# Side-chain replacements in a minibinder for a DUF6916 protein

The target was the DUF6916 domain-containing protein from Marinomonas mediterranea.

Target sequence: MQGLPTHEQFKSQINQTFTVKLDDEKPPEEMTLSEVTELKEIGGGFSAYSMVFTTPVKDYYLNQGQWTLENSELNEVSLFIVPGGPSADIFNYNVSISFKTEN

Starting binder sequence: QEEEYDVFPFPDIPPALEFLSVLKKFFRENPEKITEEDLNFAFDVVAQFEYILEKNEEVDEELKELEDVFDYIVKKNPDFRSFFFFYFRRR

Structure prediction before any mutation:
């Protein structure tokens, strides 16, 4: 899998909708990309950032796992999503990205 | 000179171990400066490793050591409730 969107590309989509592809028998789930953190250098040439996707609180949430999201600008993106829990009437999902920038 | 990026999750064990070692050092050396966002990131990392990599004794030991550091930090920051809630559901 080449080329997750870059940090800059994700930042360009803050407050935009991503649609999660579910199995064929379920309607798609919509999420808002609510936050993209700044890059943080953690050592050893590694950098990291996090994203928060949000939905309204419901009587269910997506289980932890690899999900395919779709956005009109970024197209299909495969992300590992961890449910972060509710905050008021909003449910949070966390995505963490890490990479090494030099050799 | 290389300009390629390693996108998490890593496909191979040696790069994964290197990353885990760096991450563990990051959390150990500055426990009082760790934010809730740092813990959410690290928790997601542990979850990704457990989901994607085949069981590997060396990786499992590094993850356990990292989780011990998280336990210490979480205990000292009770206001991290949302992270704390999901962290305990895994244990």
């Amino acid at each position: 899998m080449q080329g997750l969107p870059t940090h800059e590309q994700f930042k360009s989509q803050i407050n935009q909708t991503f649609t999660v592809k579910l199995d064929d028998e379920k309607p798609p789930e919509e999420m808002t990309l609510s936050e993209v953190t700044e890059l943080k250098e953690i050592g050893g040439g590694f950098s990291a950032y996090s994203m928060v996707f949000t939905t309204p609180v419901k009587d269910y949430y997506l289980n932890q796992g690899q999900w395919t999201l779709e956005n009109s600008e970024l197209n299909e993106v495969s992300l590992f999503i961890v449910p972060g829990g509710p905050s008021a009437d909003i449910f949070n999902y966390n995505v963490s990205i890490s990479f090494k920038t030099e050799n | 000179q290389e300009e390629e990026y390693d996108v998490f999750p890593f496909p191979d064990i040696p790069p994964a171990l290197e990353f885990l070692s760096v991450l563990k050092k990051f959390f150990r050396e500055n426990p009082e400066k760790i934010t809730e966002e740092d813990l959410n990131f690290a928790f997601d990392v542990v979850a990704q490793f457990e989901y994607i990599l085949e069981k590997n004794e060396e990786v499992d030991e590094e993850l356990k050591e990292l989780e011990d550091v998280f336990d210490y930090i979480v205990k000292k920051n009770p206001d991290f409730r949302s992270f704390f809630f999901f962290y305990f559901r895994r244990r």

All structures were modeled, so every effect on binding described here is a prediction rather than a measurement.

## Step 1. Positions 52, 82 and 86

The binder received three replacements: isoleucine 52 to valine in helix 2, and serine 82 to glutamine and phenylalanine 86 to methionine in helix 4. The calculation disfavored them. Neither the starting design nor the variant could be placed reliably on the target, so contacts offered no explanation. The starting design remained the parent sequence.

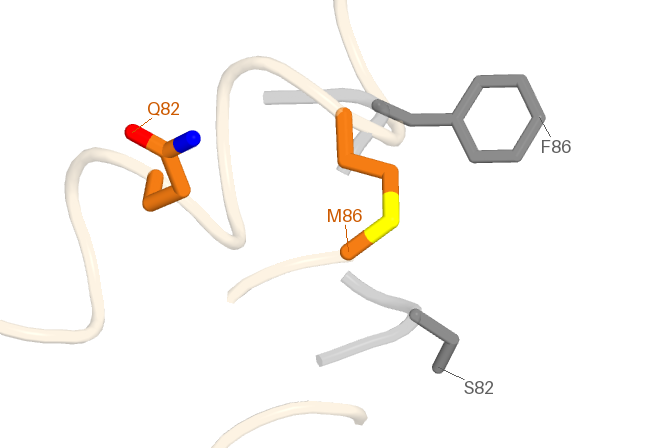
Phenylalanine 86 to methionine and serine 82 to glutamine, with the parent overlaid on the new pose; close-ups show old side chains in gray, new ones in orange and target residues in blue, though none is near enough here. Dashes in these pictures mark polar contacts in a single prediction; a bond that most other predictions lack is treated as absent in the text.

## Step 2. Positions 5, 22 and 47

Changing tyrosine 5 to valine in the N-terminal loop, valine 22 to leucine in helix 1 and alanine 47 to serine in helix 2 was predicted to impair binding. The set removed a ring, enlarged an aliphatic side chain and added a hydroxyl, but yielded no dependable binding geometry and was dropped.

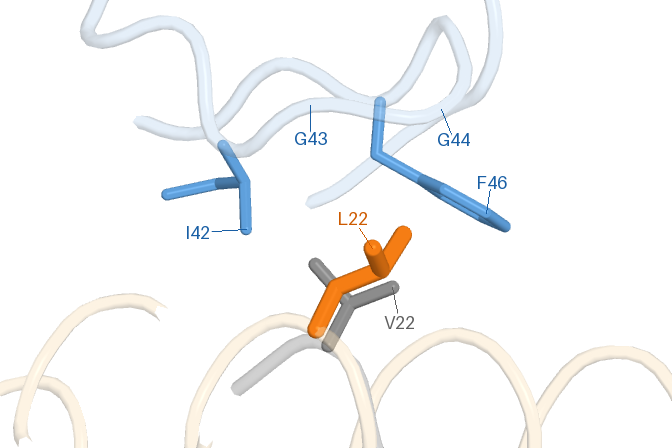
Valine 22 to leucine, with target Ile42, Gly43, Gly44 and Phe46.

## Step 3. Positions 10, 38 and 44

Loop phenylalanine 10 to lysine was combined with aspartate 38 to tyrosine and aspartate 44 to glutamate in helix 2. Predicted affinity decreased. The binder gained a positive charge and lost a negative one, but its placement stayed too uncertain to link either to the outcome. The parent sequence was kept.

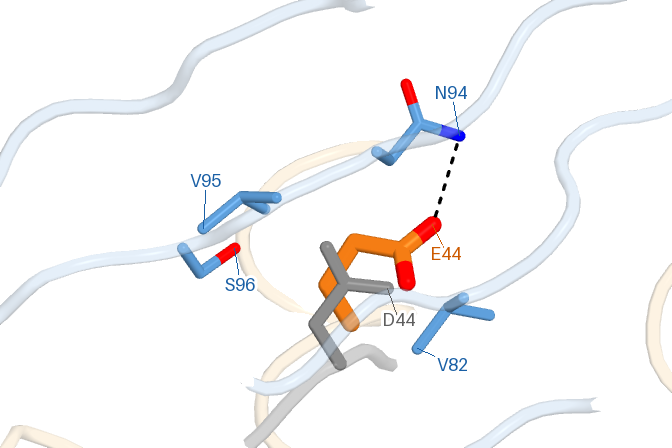
Aspartate 44 to glutamate, with target Val82, Asn94, Val95 and Ser96.

## Step 4. Positions 5, 38 and 47

Tyrosine 5 to phenylalanine in the loop, with aspartate 38 to serine and alanine 47 to threonine in helix 2, was predicted to be damaging. Threonine's branched side chain suits helices less well than alanine's, a possible cost that the unresolved complex could not confirm. None was retained.

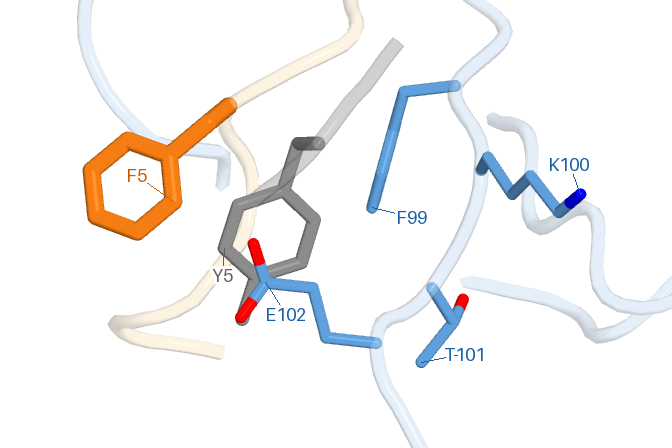
Tyrosine 5 to phenylalanine, with target Phe99, Lys100, Thr101 and Glu102.

## Step 5. Positions 22, 48 and 86

Valine 22 to leucine, glutamine 48 to asparagine and phenylalanine 86 to methionine, in helices 1, 2 and 4 respectively, were predicted to weaken binding. These fairly conservative replacements preserved polarity at each site and left the binder without a credible pose. They were discarded.

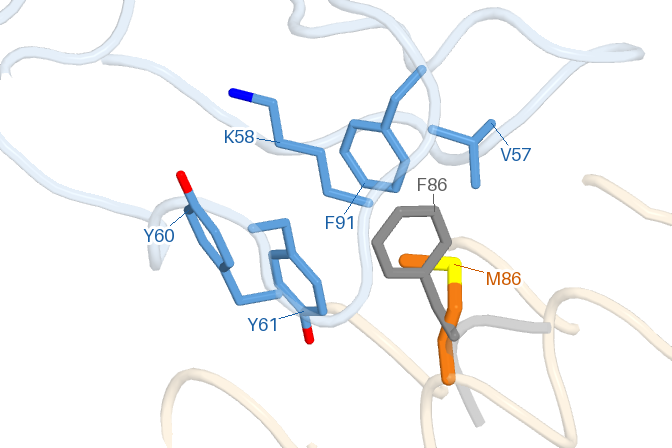
Phenylalanine 86 to methionine, with target Tyr60, Tyr61 and Phe91 and the parent overlaid on the new pose.

## Step 6. Positions 3, 41 and 86

The next variant changed loop glutamate 3 to methionine, phenylalanine 41 to tyrosine in helix 2 and phenylalanine 86 to glutamine in helix 4. It was disfavored by the calculation. Both helical sites became more polar, but there was no trustworthy interface in which to judge them, and the parent sequence stood.

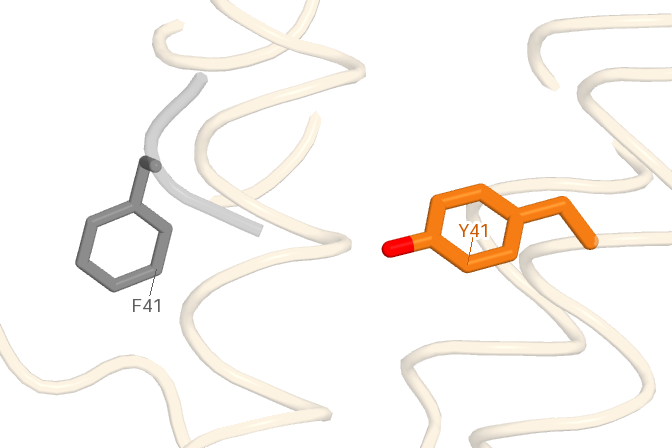
Phenylalanine 41 to tyrosine, with the parent overlaid on the new pose and no target residue near enough to draw.

## Step 7. Positions 4, 19 and 52

With loop glutamate 4 to asparagine, phenylalanine 19 to alanine in helix 1 and isoleucine 52 to alanine in helix 2, predicted affinity decreased. The alanines removed considerable hydrophobic bulk, which might have served either folding or binding. The docking remained ambiguous, and the variant was set aside.

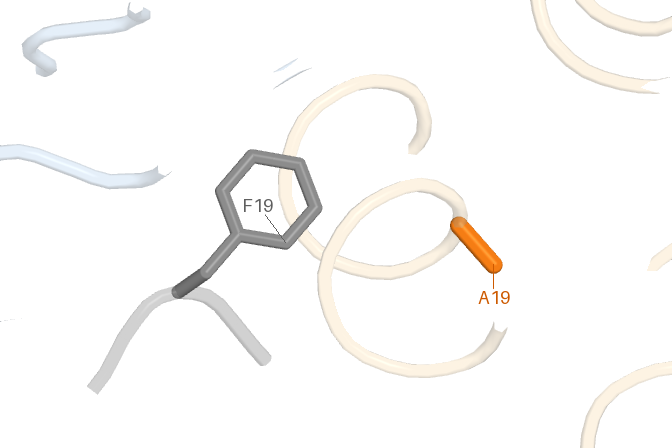
Phenylalanine 19 to alanine, with the parent overlaid on the new pose and no target residue in range.

## Step 8. Positions 10, 38 and 41

Loop phenylalanine 10 to histidine, together with aspartate 38 to serine and phenylalanine 41 to leucine in helix 2, was predicted to impair binding. Two phenyl rings and a carboxylate were lost at once, and without a settled pose their effects could not be separated. The set was not adopted.

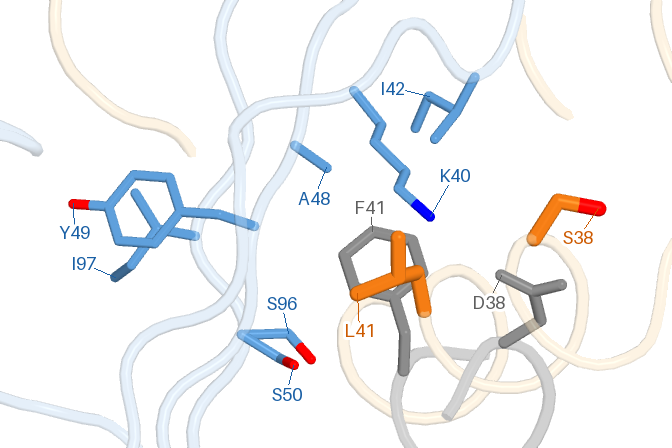
Phenylalanine 41 to leucine and aspartate 38 to serine, with target Lys40, Ile42, Ala48 and Ser96.

## Step 9. Positions 2, 5 and 19

Glutamate 2 to leucine and tyrosine 5 to phenylalanine in the loop accompanied phenylalanine 19 to leucine in helix 1. The combination was predicted to be damaging. A more hydrophobic N terminus did not bring a well-defined complex in this setting, and the parent sequence was unchanged.

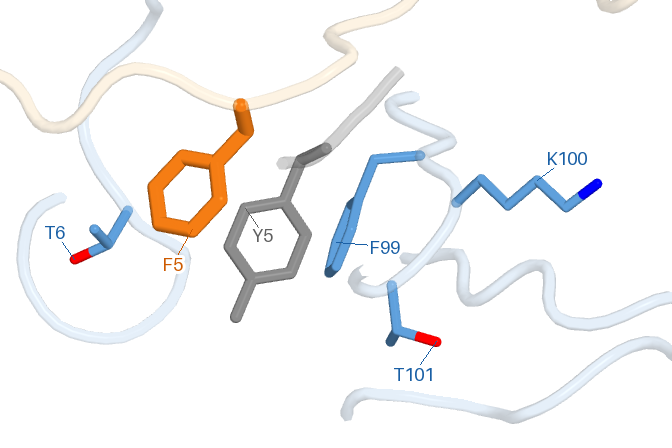
Tyrosine 5 to phenylalanine, with target Thr6, Phe99, Lys100 and Thr101.

## Step 10. Positions 6, 8 and 86

Aspartate 6 to alanine and phenylalanine 8 to glutamate in the loop, plus phenylalanine 86 to arginine in helix 4, were predicted to weaken binding. Charged groups took the place of two aromatic rings, but no reliable contacts were available to interpret. The replacements were dropped.

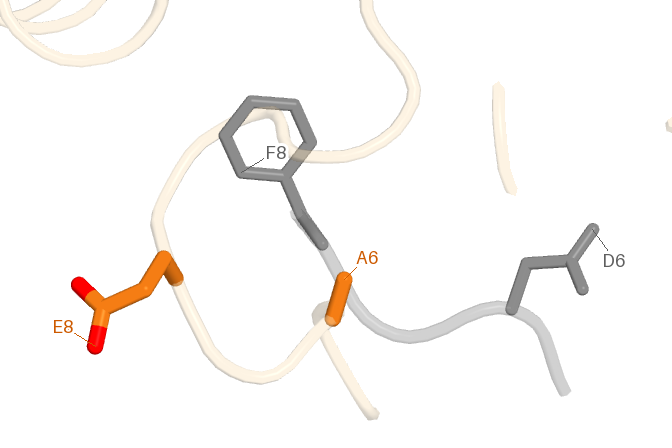
Aspartate 6 to alanine and phenylalanine 8 to glutamate, with the parent overlaid on the new pose and no target residue in range.

## Step 11. Positions 2, 4 and 40

Glutamate 2 to asparagine and glutamate 4 to aspartate in the loop, plus asparagine 40 to arginine in helix 2, were predicted to strengthen binding. The binder now took up a well-defined pose. Its Arg40 formed a salt bridge with target Glu35 and lay against target Asn94. Binder Asn2 rested on target Thr6, while Asp4 had no consistent partner.

Arginine supplies reach and positive charge that asparagine lacks, so it plausibly anchored helix 2, although its effect was not isolated. This variant became the parent sequence.

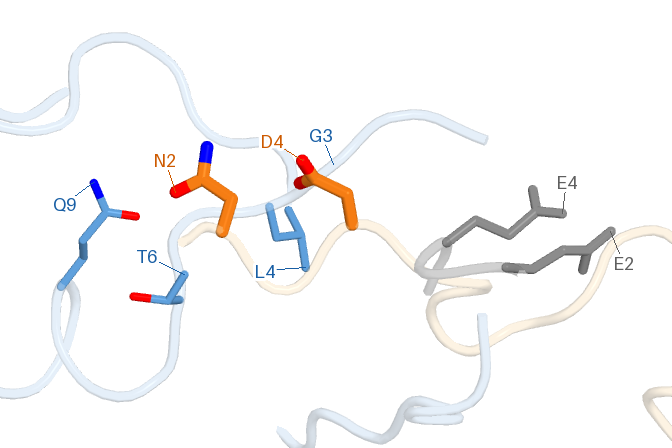
Glutamate 2 to asparagine and glutamate 4 to aspartate, with target Gly3, Leu4, Thr6 and Gln9 and the parent overlaid on the new pose.

## Step 12. Position 5

On its own, loop tyrosine 5 to valine was predicted to be tolerated, leaving binding about the same. The tyrosine had only grazed target Lys100, whereas the valine nestled against target Phe99. Elsewhere, binder Tyr51 lost contact with target Gln66, which may have offset the new hydrophobic contact. The parent sequence kept Tyr5.

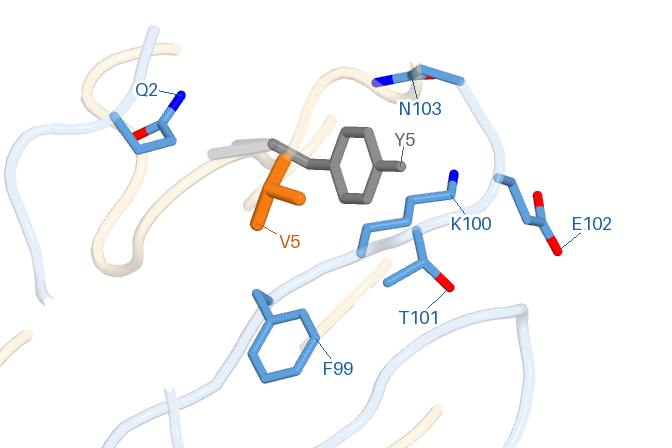
Tyrosine 5 to valine, with target Gln2, Phe99 and Lys100.

## Step 13. Positions 41, 53 and 61

Predicted affinity increased with phenylalanine 41 to leucine and leucine 53 to tyrosine in helix 2, and glutamate 61 to lysine in helix 3. Binder Phe41 had covered target Ala48, Ser96 and Ser98, of which leucine kept only Ala48. Positions 53 and 61 had no persistent target contact before or after.

The pose shifted, bringing binder Phe10 onto target Ser98 and binder Leu23 onto target Ile42. The smaller leucine may have made room for this, but it was never tested alone and had belonged to a disfavored set in step 8. All three replacements entered the parent sequence.

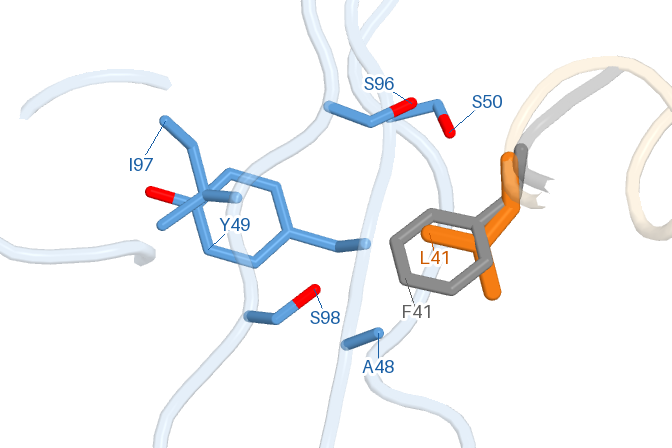
Phenylalanine 41 to leucine, with target Ala48, Ser50, Ser96 and Ser98.

## Step 14. Positions 6, 26 and 45

Loop aspartate 6 to phenylalanine, phenylalanine 26 to tryptophan in helix 1 and valine 45 to lysine in helix 2 were disfavored by the calculation. Binder Asp6 had brushed target Leu4 and Phe99, whereas Phe6 leaned on target Lys100. Trp26 kept the contacts with target Lys40 and Ile42. Unlike the valine, Lys45 reached the target, hydrogen bonding to the Ser96 backbone and to Ser98.

However, binder Phe10 left target Phe46 and Ser98, and binder Leu23 left target Ile42. The new interactions apparently did not repay this lost packing, and the variant was discarded.

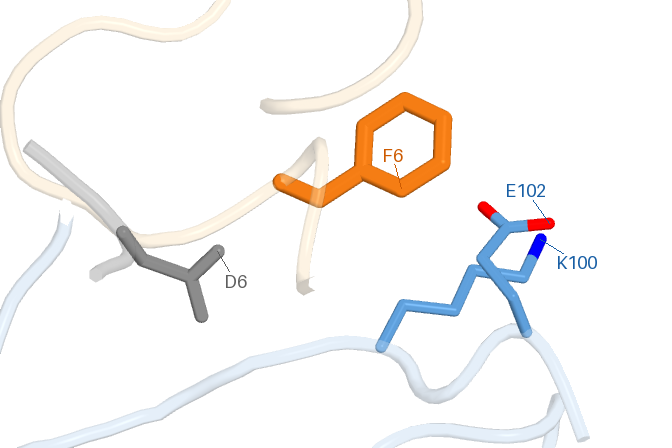
Aspartate 6 to phenylalanine, with target Lys100 and Glu102 and the parent overlaid on the new pose.

## Step 15. Positions 7, 48 and 86

Loop valine 7 to leucine, glutamine 48 to asparagine in helix 2 and phenylalanine 86 to tryptophan in helix 4 were predicted to impair binding. Light contact between binder position 7 and target residues 2 to 4 narrowed to Leu4. Binder Asn48 still met target Phe80. Trp86 retained target Gly84, Gly85, Pro86 and Phe91 and added Tyr61, while binder Tyr5 gained target Phe99.

Packing was largely preserved or extended, so the contacts did not explain the outcome. The parent sequence was retained.

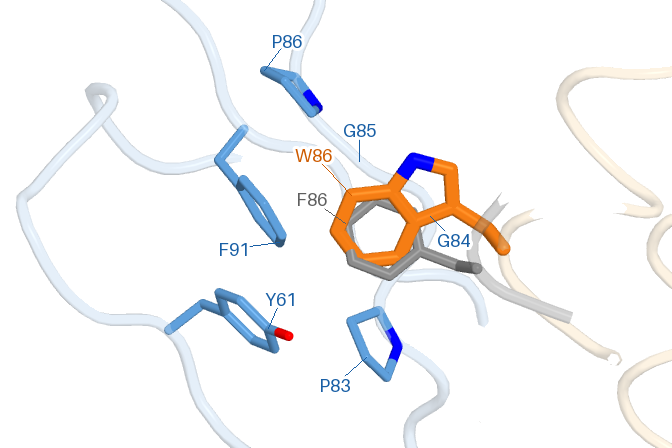
Phenylalanine 86 to tryptophan, with target Tyr61, Gly84, Gly85, Pro86 and Phe91.

## Step 16. Positions 22, 40 and 82

With valine 22 to tyrosine in helix 1, arginine 40 to histidine in helix 2 and serine 82 to asparagine in helix 4, predicted affinity decreased sharply. The binder no longer had a dependable pose. In the parent sequence, Val22 had fitted against target Ile42, Gly43 and Phe46, Arg40 had lain along target Asn94, and Ser82 had lacked a regular partner.

Tyrosine may have been too bulky beside the target's backbone at Gly43, and histidine, shorter and mostly neutral, is a poor substitute for arginine. Either could have been responsible, and the set was dropped.

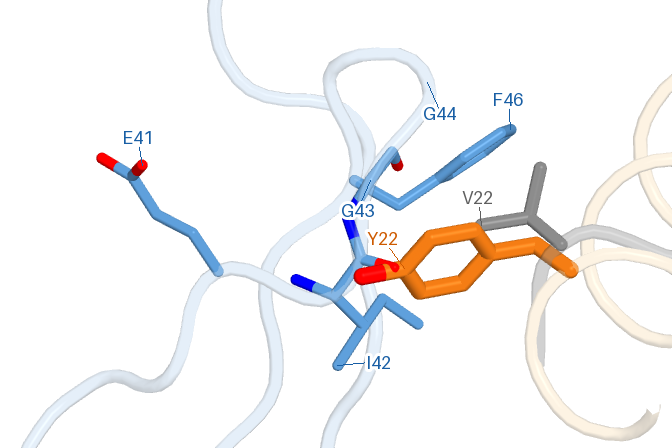
Valine 22 to tyrosine, with target Ile42, Gly43 and Phe46 and the variant overlaid on the parent's pose.

## Step 17. Positions 1, 5 and 6

Glutamine 1 to serine, tyrosine 5 to valine and aspartate 6 to lysine, all in the N-terminal loop, were predicted to be advantageous. Binder positions 1 and 5, previously without stable partners, now lightly touched target Asp23 and Gln66, respectively. Position 6 gave up its marginal contacts with target Leu4 and Phe99, and binder Arg90 lost target Gln64.

These faint contacts did not account for the gain. Making an acidic loop less negative may have helped against this acidic target. All three replacements were carried forward.

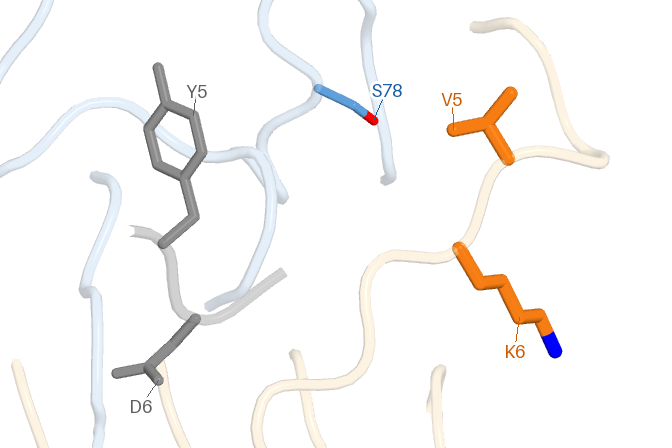
Tyrosine 5 to valine and aspartate 6 to lysine, with target Ser78 and the parent overlaid on the new pose.

## Step 18. Position 26

The single replacement phenylalanine 26 to methionine, in helix 1, was predicted to improve binding. Both side chains lay against target Lys40 and Ile42, so the partners were unchanged. Flexible methionine may have followed the lysine's aliphatic stem and the branched isoleucine better than a rigid ring, consistent with tryptophan's presence in the disfavored set of step 14. Met26 was retained.

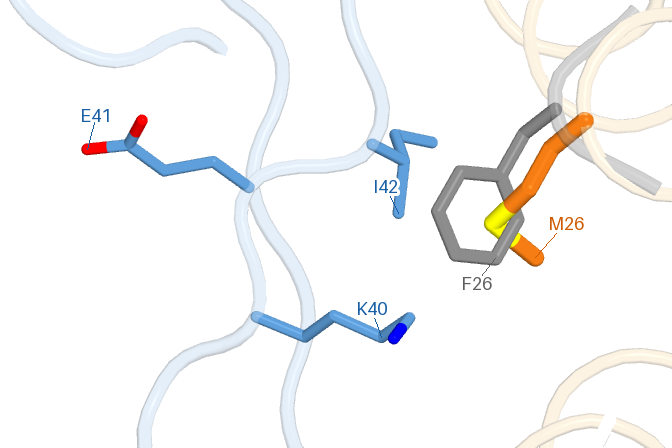
Phenylalanine 26 to methionine, with target Lys40, Glu41 and Ile42.

## The resulting design

The best design combined the replacements of steps 11, 13, 17 and 18. It was strongly favored by the calculation over the starting design and had a well-defined modeled interface.

Final binder sequence: SNEDVKVFPFPDIPPALEFLSVLKKMFRENPEKITEEDLRLAFDVVAQFEYIYEKNEEVDKELKELEDVFDYIVKKNPDFRSFFFFYFRRR

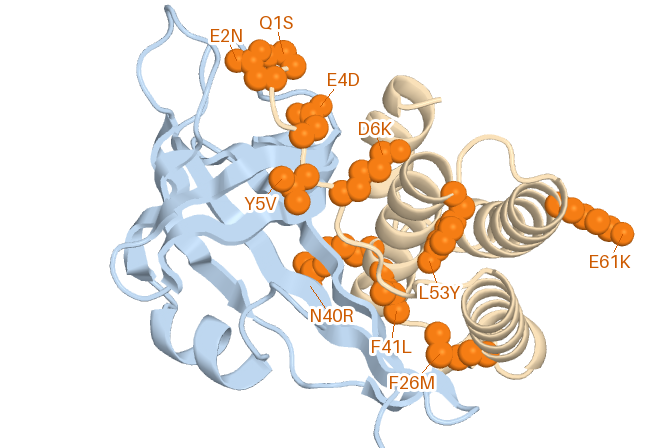
The final complex, with the target in pale blue, the binder in pale orange and side chains that differ from the start as orange spheres.

## What the predictions favor against this target

The predictions favor hydrophobic coverage of target Ile42 and Phe46, supplied chiefly by binder Phe19, Val22, Leu23 and Met26 in helix 1. Binder Phe10 extended this patch across target Phe46, Ser98 and Phe99. Compact valine appeared to suit position 22, and flexible methionine at 26 was the only replacement shown to be favorable on its own.

Along helix 2, the models favor complementary charges: binder Arg40 paired with target Glu35, and binder Asp38 with target Lys40. Binder Glu37 lay near target Glu35, a possible repulsion that went untested. Aliphatic Leu41 covered target Ala48, Asp44 hydrogen bonded to target Ser96, and Ala47, Gln48 and Tyr51 gathered around target Phe80.

In helix 4, phenylalanine appeared to suit position 86, where its flat ring met target Pro83, Gly84, Gly85 and Phe91. Every set that replaced it was disfavored. The N-terminal loop was more accommodating, with binder Ser1 finally hydrogen bonding to target Asp23.

The predictions argue against enlarging position 22, giving up Arg40, or adding contacts at the expense of Phe10 and Leu23 packing, although these cautions all derive from combined replacements.